# Mutational analysis of a minibinder against a DUF2857 protein

The target was a DUF2857 domain-containing protein from Enterobacterales: MCIIFLKVRFSIITCQIHRENLRLLLTRAKEVHRQNQMIERCLRLGASIDLLNQYFGMTSLEVSARRRLSGIRGNAGRSQRLSDVQQTELWYRWKEEGMPEPDDPDCLQIMVSCAEKMNVSLTTVWNSVQEWHRDGILNSADRGKYHAG

The starting design was a 74-residue minibinder: MSPRRAMELSEEEVDALLAGDLSLVPDEAARVIFFARLFEFYRSQGGRRPSREARRRFLEEVMAELGYVYRPAQ

The two are predicted to dock like this:
Amino acid sequence: MCIIFLKVRFSIITCQIHRENLRLLLTRAKEVHRQNQMIERCLRLGASIDLLNQYFGMTSLEVSARRRLSGIRGNAGRSQRLSDVQQTELWYRWKEEGMPEPDDPDCLQIMVSCAEKMNVSLTTVWNSVQEWHRDGILNSADRGKYHAG
Amino acid sequence: MSPRRAMELSEEEVDALLAGDLSLVPDEAARVIFFARLFEFYRSQGGRRPSREARRRFLEEVMAELGYVYRPAQ
């Protein structure tokens, strides 16, 4: 009697542990898949090595391998020249999204969305945001200092 | 002989414009010109905080290009 109950109880606990482990594996598989999808979107949008290194830790060798596997041509990562109209449109889109800092987890998705909507390379968006931050127009501490000053 | 419209800006309005809030510029084409000049201005400053005089000269020059006479509000 007790041996049968102990065997059934052990099997139920083992089944619950396997179910939990399977759920964890599926969750991690979804996260890895989402990350790979984002890397592929970035590559198709012409992401630079610097961008892919910052957000995904990819080396130049890994980027080159991924570009070849995705069929991406040798001008990948080149910045485009934006017209004054395009620069102004990019600025408005950036302000509407809250002007996230580069280390904000949402920043990459916002840049990807801008690049897709405006049909410009992700490197062009990235370089514009970096230039705005470097030159102080995006630096909220500098804006606060002028406002408080 | 086209008289230019005066544009009086408070310190808060100046700060907003220099932070890229283009809502004070009423014409869409003027906003494109203003932002292009603002971007060039910050690039010329090399990431340093612009002096009060540099900000004033920038606004005077850009607003004149847009057909305004810039004056600080008191």

The site was largely helical and drew on two stretches of the target. One ran from Asp84 to Lys95 and included the aromatic residues Trp91 and Tyr92. The other ran from Glu131 to Ala141 and combined charged side chains with the hydrophobic Trp132 and Ile137.

The starting binder met this surface mainly through its second helix, using Val32, Phe35, Leu38, Phe39, Tyr42 and Arg43, with further contacts from the loop residues Gly20 and Leu22. Each trial mutated the best design so far, termed the incumbent, and was judged against it. All structures and binding effects described here were inferred by computation, not observed experimentally.

## Trial 1: Ala36→Arg

The Ala36→Arg variant was predicted to associate with the target more readily than the starting design. Ala36, in the second helix, had only grazed target Asp84. The longer, positively charged arginine packed against that aspartate and formed a salt bridge, which plausibly outweighed a lost contact between binder Phe39 and target Gln87. The variant became the incumbent.

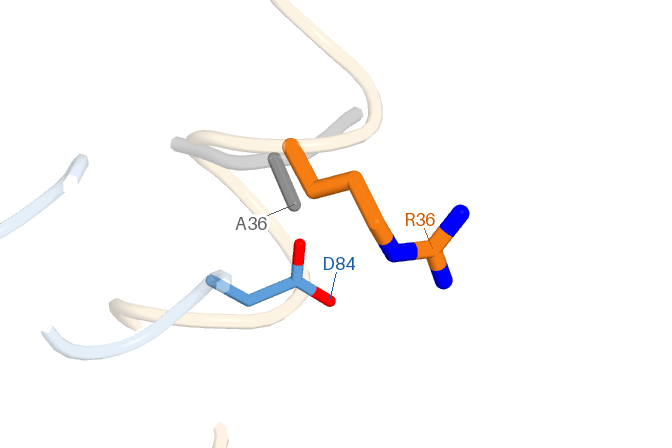
Ala36→Arg beside target Asp84, with the old side chain in gray, the new one in orange and the target residue in blue. Dashes in these pictures mark polar contacts in a single prediction; the text follows the consensus of the predictions, so the two can differ.

## Trial 2: Leu18→Ile/Val32→Ile/Phe35→Leu

For predicted binding, Leu18→Ile/Val32→Ile/Phe35→Leu was highly beneficial. Position 18, in the first helix, remained at the margin of target Ser140. In the second helix, Ile32 retained contact with target Asp84 and Thr88 but not Val85, while Leu35 retained Thr88 and Trp91 but not Gln87 or Trp132.

Binder Phe39 gained packing against target Gln87, Trp91 and Ile137, although binder Arg43 lost contact with Asp135. The smaller leucine may have made room for Phe39, one helical turn away, but no mutation was tested separately. All three were carried forward.

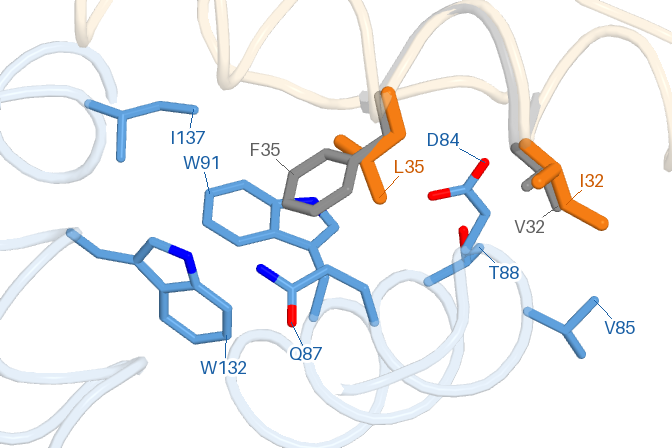
Phe35→Leu and Val32→Ile with target Asp84, Val85, Gln87, Thr88, Trp91 and Trp132.

## Trial 3: Arg4→Phe/Phe39→Glu/Tyr42→Arg

In the model, the Arg4→Phe/Phe39→Glu/Tyr42→Arg variant seemed to bind far less strongly than the incumbent, and no reliable complex emerged. Loop residue Arg4 had made no steady target contact. Phe39, however, had lain against target Gln87, Trp91, Trp132 and Ile137, while Tyr42 had covered Asp135, Gly136 and Ile137 and hydrogen-bonded to Ser140. Replacing both rings with charged groups probably disrupted this packing, and the variant was discarded.

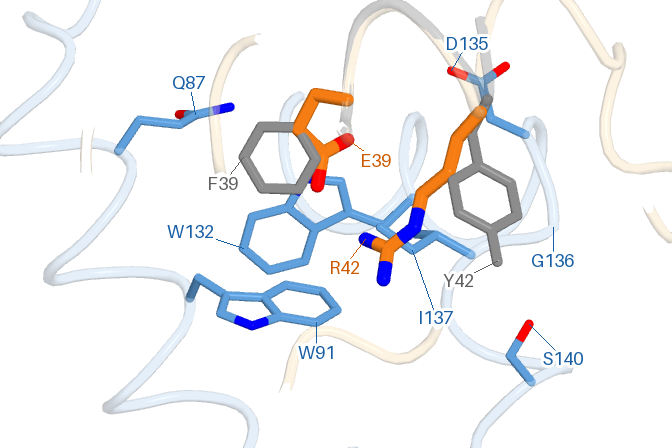
Phe39→Glu and Tyr42→Arg, overlaid on the earlier pose, with target Trp91, Trp132, Ile137 and Ser140.

## Trial 4: Leu22→Val/Ser23→Ala/Leu66→Ile

The Leu22→Val/Ser23→Ala/Leu66→Ile variant was computed to associate more readily than the incumbent. Val22 rested against target Tyr92, as the leucine had. Neither loop position 23 nor position 66, in the third helix, contacted the target steadily before or after mutation. The contacts therefore did not explain the gain. All three mutations passed into the new incumbent.

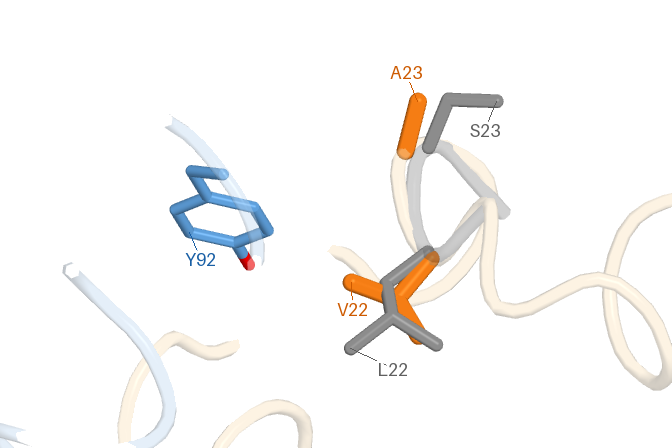
Leu22→Val and Ser23→Ala with target Tyr92.

## Trial 5: Leu38→Gln

As far as modelled binding went, Leu38→Gln was severely detrimental. Leu38, in the second helix, had packed against target Ile137, and with glutamine there the binder could not be placed with confidence. Because the two side chains are similar in size, the likely cause was the introduction of a polar amide at a hydrophobic contact. Leucine was retained.

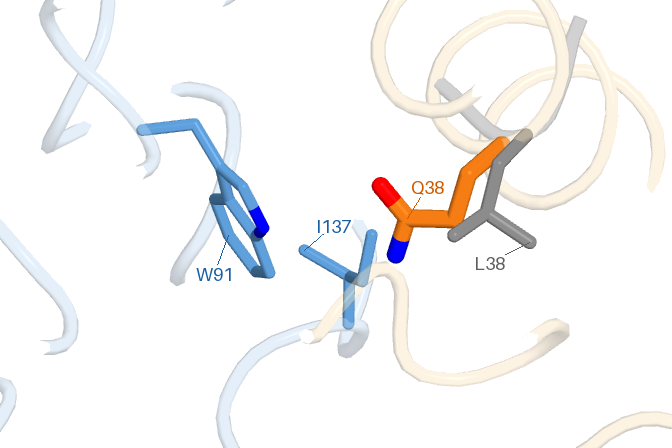
Leu38→Gln, overlaid on the earlier pose, with target Trp91 and Ile137.

## Trial 6: Ala19→Pro/Ile32→His/Phe39→Asn

The Ala19→Pro/Ile32→His/Phe39→Asn variant was predicted to bind much less strongly than the incumbent and was rejected. Its bound arrangement was uncertain. Ala19, in the first helix, had touched target Ala141 and hydrogen-bonded through its backbone to Lys95. Proline may have distorted that backbone, while histidine and asparagine put polar groups where Ile32 and Phe39 had supplied nonpolar packing. These effects could not be separated.

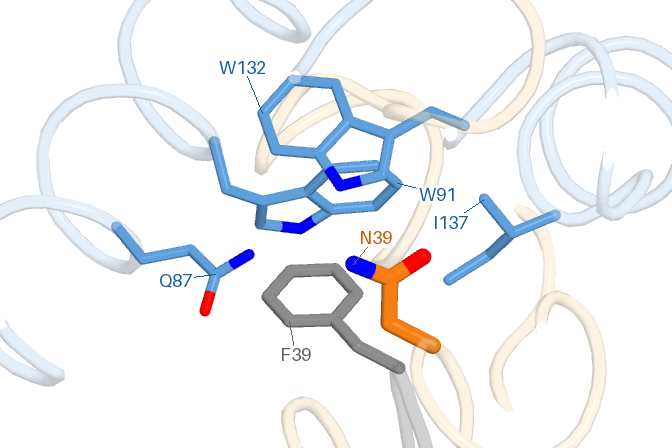
Phe39→Asn, overlaid on the earlier pose, with target Gln87, Trp91, Trp132 and Ile137.

## Trial 7: Ile32→Tyr

The Ile32→Tyr variant was expected to associate less readily than the incumbent. Tyrosine preserved the contacts with target Asp84 and Thr88 and also reached Val85. Elsewhere, binder Val22 gained a backbone hydrogen bond to target Tyr92, while binder Ala19 lost its bond to Lys95. The bulky ring may have altered how the binder sat, at a cost that its added contact did not repay. Isoleucine was kept.

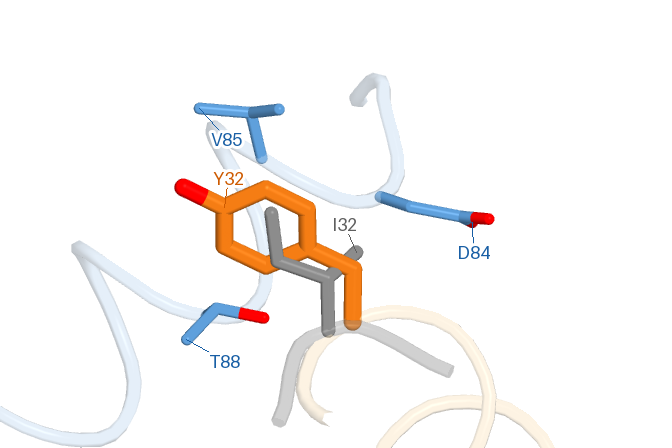
Ile32→Tyr with target Asp84, Val85 and Thr88.

## Trial 8: Phe39→Arg

In terms of computed binding, Phe39→Arg was strongly detrimental and was not adopted. Phenylalanine had occupied the patch formed by target Gln87, Trp91, Trp132 and Ile137, whereas the arginine variant yielded no dependable pose. Although arginine can stack against tryptophan, this mostly nonpolar patch appeared to prefer an uncharged ring.

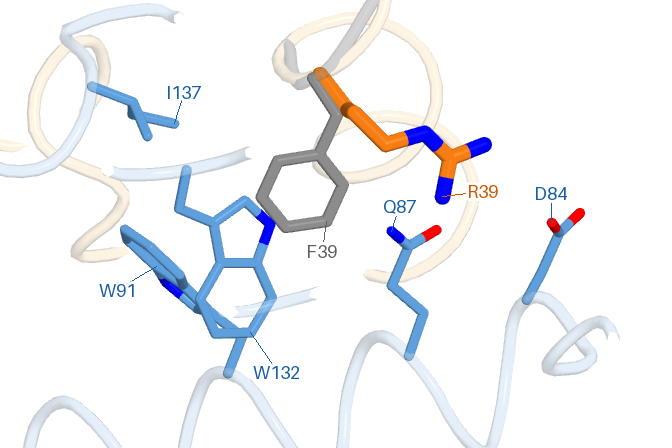
Phe39→Arg, overlaid on the earlier pose, with target Gln87, Trp91, Trp132 and Ile137.

## Trial 9: Ile32→Val/Phe39→Leu/Tyr42→Arg

The calculations suggested that the Ile32→Val/Phe39→Leu/Tyr42→Arg variant bound far less strongly than the incumbent. Val32 still met target Asp84 and Thr88. Leu39 kept Gln87 and Ile137 but lost both target tryptophans. Arg42 stayed against Ile137 and exchanged the tyrosine's hydrogen bond to Ser140 for bonds to the target backbone at Asp135 and Gly136.

The binder also shifted, and its Ala19 lost the bond to target Lys95. Reduced aromatic packing was a plausible cause, although it was not isolated. The incumbent stood.

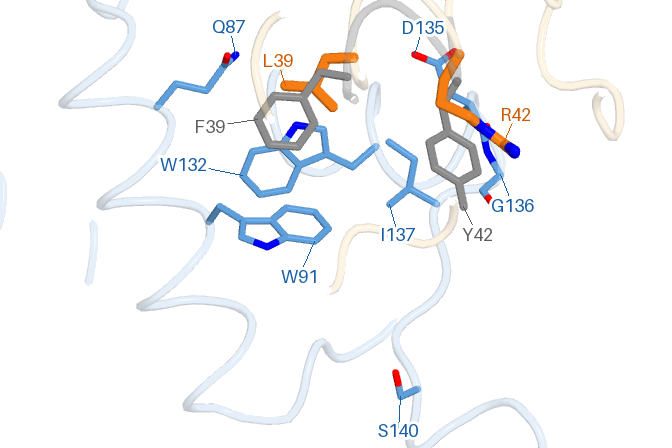
Tyr42→Arg and Phe39→Leu with target Trp91, Trp132, Asp135, Gly136, Ile137 and Ser140.

## Trial 10: Ala19→Pro/Gly20→Trp/Leu35→Tyr

The Ala19→Pro/Gly20→Trp/Leu35→Tyr variant was predicted to associate far less readily than the incumbent, and it had no well-defined binding mode. The backbones of Ala19 and Gly20 had hydrogen-bonded to target Lys95 and Trp91, respectively, and Leu35 had fitted against Thr88, Trp91 and Tyr92. A rigid proline and two larger side chains probably strained or crowded this close approach. None was kept.

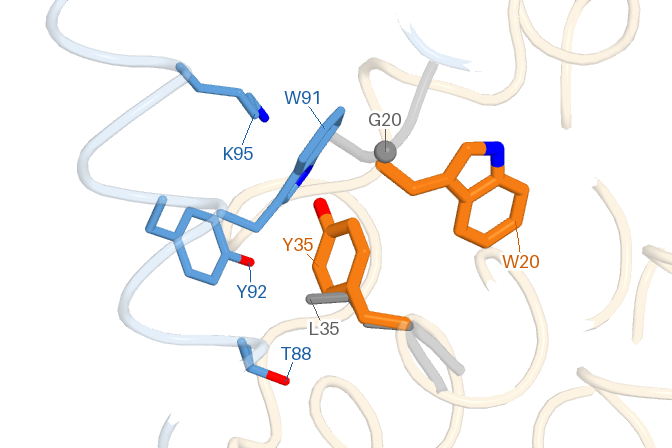
Leu35→Tyr and Gly20→Trp with target Thr88, Trp91, Tyr92 and Lys95.

## Trial 11: Ala19→Asp/Leu35→Val/Arg36→Glu

For modelled binding, Ala19→Asp/Leu35→Val/Arg36→Glu was highly detrimental and was set aside. With no trustworthy complex, possible causes could only be inferred from the old contacts. Asp19 would bring a charge to the contact with target Ala141, the shorter Val35 might fall short of target Trp91 and Tyr92, and Glu36 would face target Asp84 with a like charge.

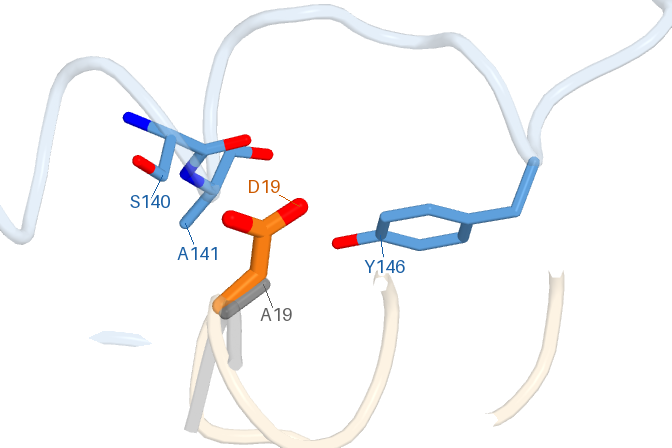
Ala19→Asp, overlaid on the earlier pose, with target Ser140, Ala141 and Tyr146.

## Trial 12: Arg36→Glu/Arg43→Tyr/Gly47→Arg

By prediction, the Arg36→Glu/Arg43→Tyr/Gly47→Arg variant bound much more weakly than the incumbent, and its placement was unresolved. In the incumbent, Arg36 paired with target Asp84, while Arg43 formed a salt bridge with Glu131 and lay against Asp135. Loop residue Gly47 only skirted target Arg134 and Asp135. Removal of both salt bridges offered the simplest explanation, and the variant was dropped.

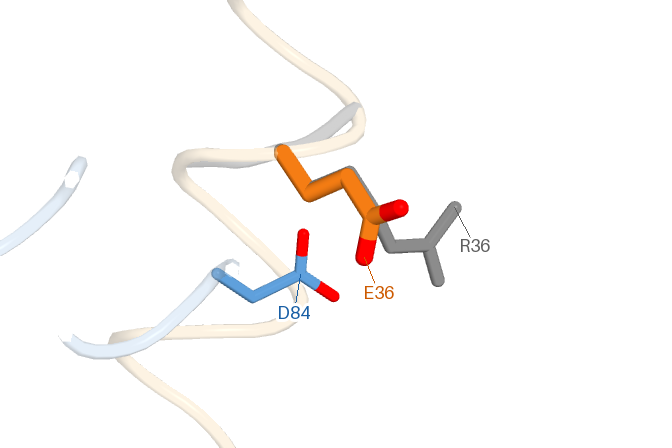
Arg36→Glu, overlaid on the earlier pose, with target Asp84.

## Trial 13: Ala19→Leu/Arg36→His/Arg43→Tyr

The Ala19→Leu/Arg36→His/Arg43→Tyr variant was computed to associate far less readily than the incumbent, which it did not replace. No convincing pose was found. Neither the mostly neutral histidine nor tyrosine was likely to reproduce the salt bridges to target Asp84 and Glu131, and leucine may also have been too large beside target Ala141.

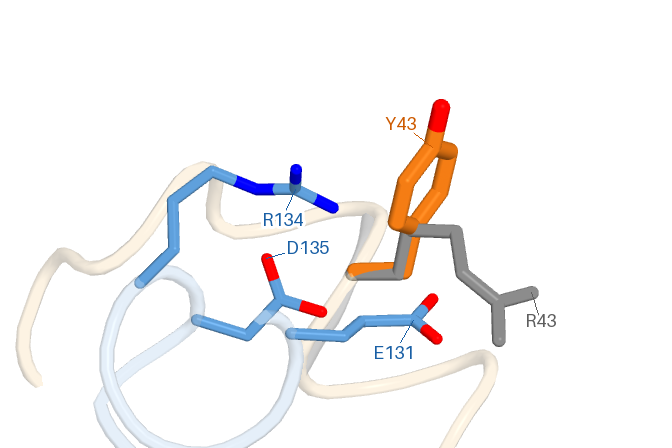
Arg43→Tyr, overlaid on the earlier pose, with target Glu131, Arg134 and Asp135.

## Trial 14: Arg36→Tyr

As far as predicted binding went, Arg36→Tyr was severely detrimental. It removed the charge that had paired with target Asp84 and left the binder without a reliable position. The starting design had docked with alanine here, so the bulk of the ring may have compounded the loss of the salt bridge. Arginine was retained.

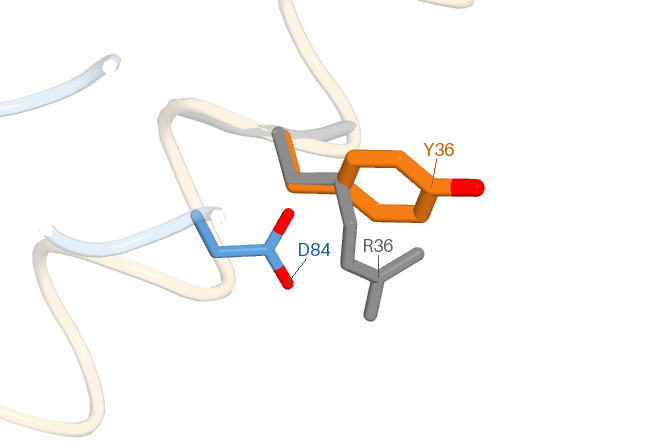
Arg36→Tyr, overlaid on the earlier pose, with target Asp84.

## Trial 15: Arg43→Tyr

In the model, the Arg43→Tyr variant seemed to bind far less strongly than the incumbent and was rejected. This mutation alone sufficed to make the complex uncertain, even with binder Arg36 intact. Target Glu131 and Asp135, both acidic, presumably suited a flexible, positively charged side chain better than a neutral ring.

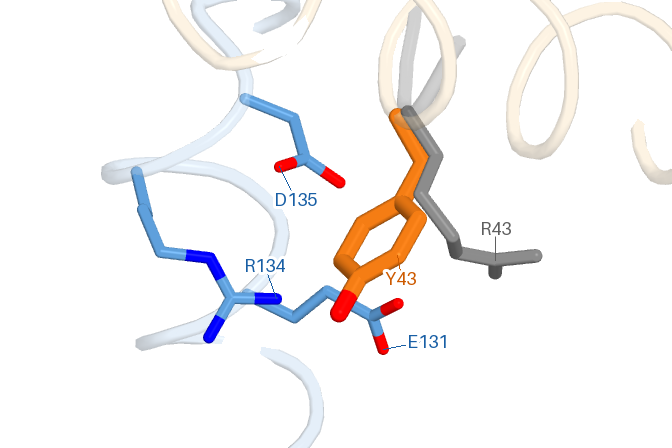
Arg43→Tyr, overlaid on the earlier pose, beside target Glu131, Arg134 and Asp135.

## Trial 16: Arg49→Glu

The Arg49→Glu variant was predicted to associate about as readily as the incumbent. This loop arginine had made no steady target contact, whereas glutamate formed a salt bridge with target Arg143. At the rim of an interface, the cost of shedding water and ordering flexible side chains may cancel the benefit of such a pair. The mutation was not carried forward.

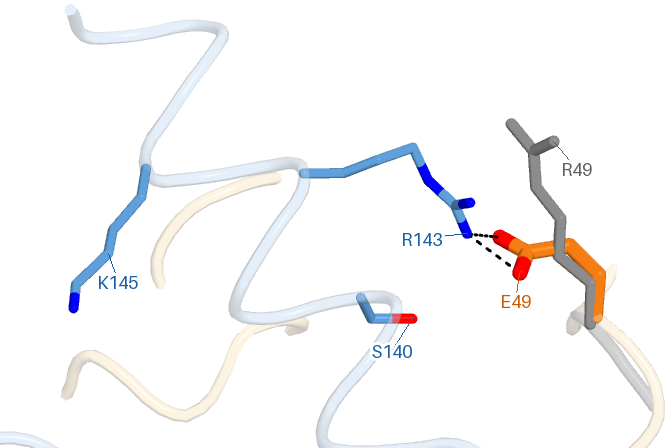
Arg49→Glu with target Ser140, Arg143 and Lys145.

## Trial 17: Arg36→Leu

For computed binding, Arg36→Leu was strongly detrimental, and the incumbent was unchanged. The variant gave no credible bound structure. Leucine is well suited to helices, so the problem more likely lay in presenting a branched, nonpolar group to target Asp84 in place of a complementary charge.

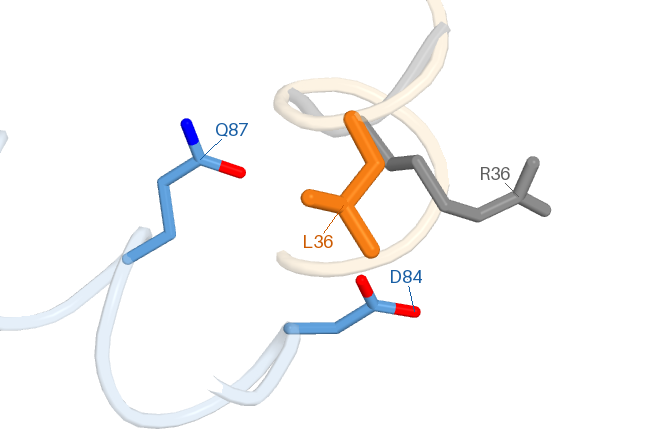
Arg36→Leu, overlaid on the earlier pose, with target Asp84 and Gln87.

## Trial 18: Met7→Ile/Arg36→Leu/Phe39→Glu

The Met7→Ile/Arg36→Leu/Phe39→Glu variant was expected to bind far less strongly than the incumbent and was discarded. Its pose could not be established. Met7, in the first strand, had lacked any steady target contact. Arg36→Leu had already been damaging alone, and Glu39 probably added a penalty by directing a carboxylate toward target Trp91, Trp132 and Ile137.

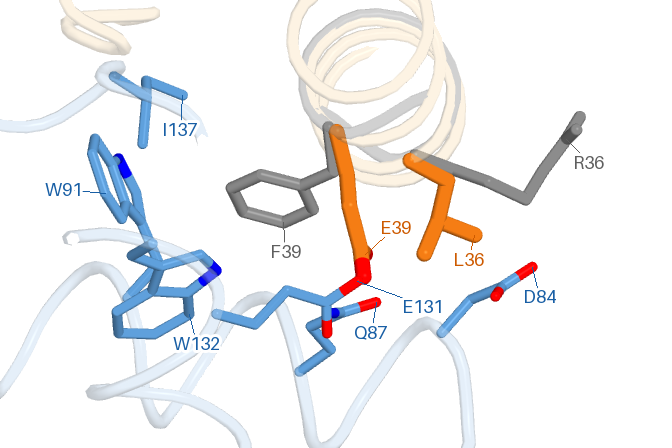
Phe39→Glu and Arg36→Leu, overlaid on the earlier pose, with target Asp84, Trp91, Trp132 and Ile137.

## The resulting design and the preferences of the site

The best design overall was the one obtained in trial 4: MSPRRAMELSEEEVDALIAGDVALVPDEAARIIFLRRLFEFYRSQGGRRPSREARRRFLEEVMAEIGYVYRPAQ

It carried Leu18→Ile/Leu22→Val/Ser23→Ala/Val32→Ile/Phe35→Leu/Ala36→Arg/Leu66→Ile. Its interface was modelled with confidence, and its predicted binding was far better than that of the starting design.

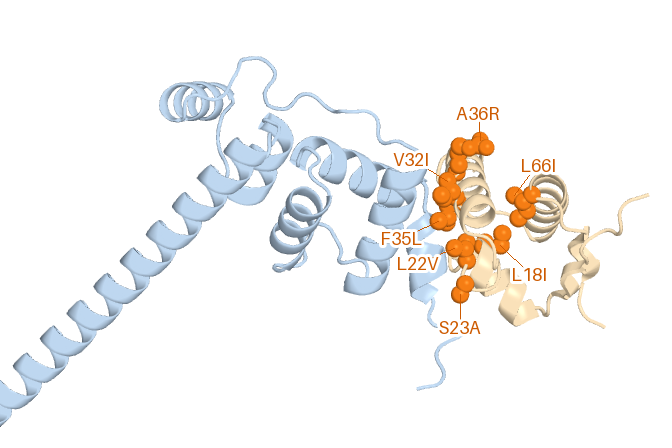
The final complex, with the target in pale blue, the binder in pale orange and side chains that differ from the start as orange spheres.

The predictions favored a binder helix with a hydrophobic face flanked by positive charges. Phe39 sat at its center, against target Trp91, Trp132 and Ile137, supported by the aliphatic Ile32, Leu35 and Leu38 and by Tyr42, which also hydrogen-bonded to target Ser140. Binder Arg36 and Arg43 paired with target Asp84 and Glu131, respectively. Outside this helix, Val22 packed against target Tyr92, and the small Ala19 and Gly20 supplied backbone hydrogen bonds, although neither of those two was varied alone.

The predictions argued against replacing either arginine, placing polar or charged side chains at positions 38 and 39, or putting a large ring at position 32 and, less certainly, 35. An added peripheral salt bridge brought no evident gain. What the models favored was closely fitted nonpolar packing over the target's tryptophans and Ile137, with an arginine facing each neighboring acidic patch.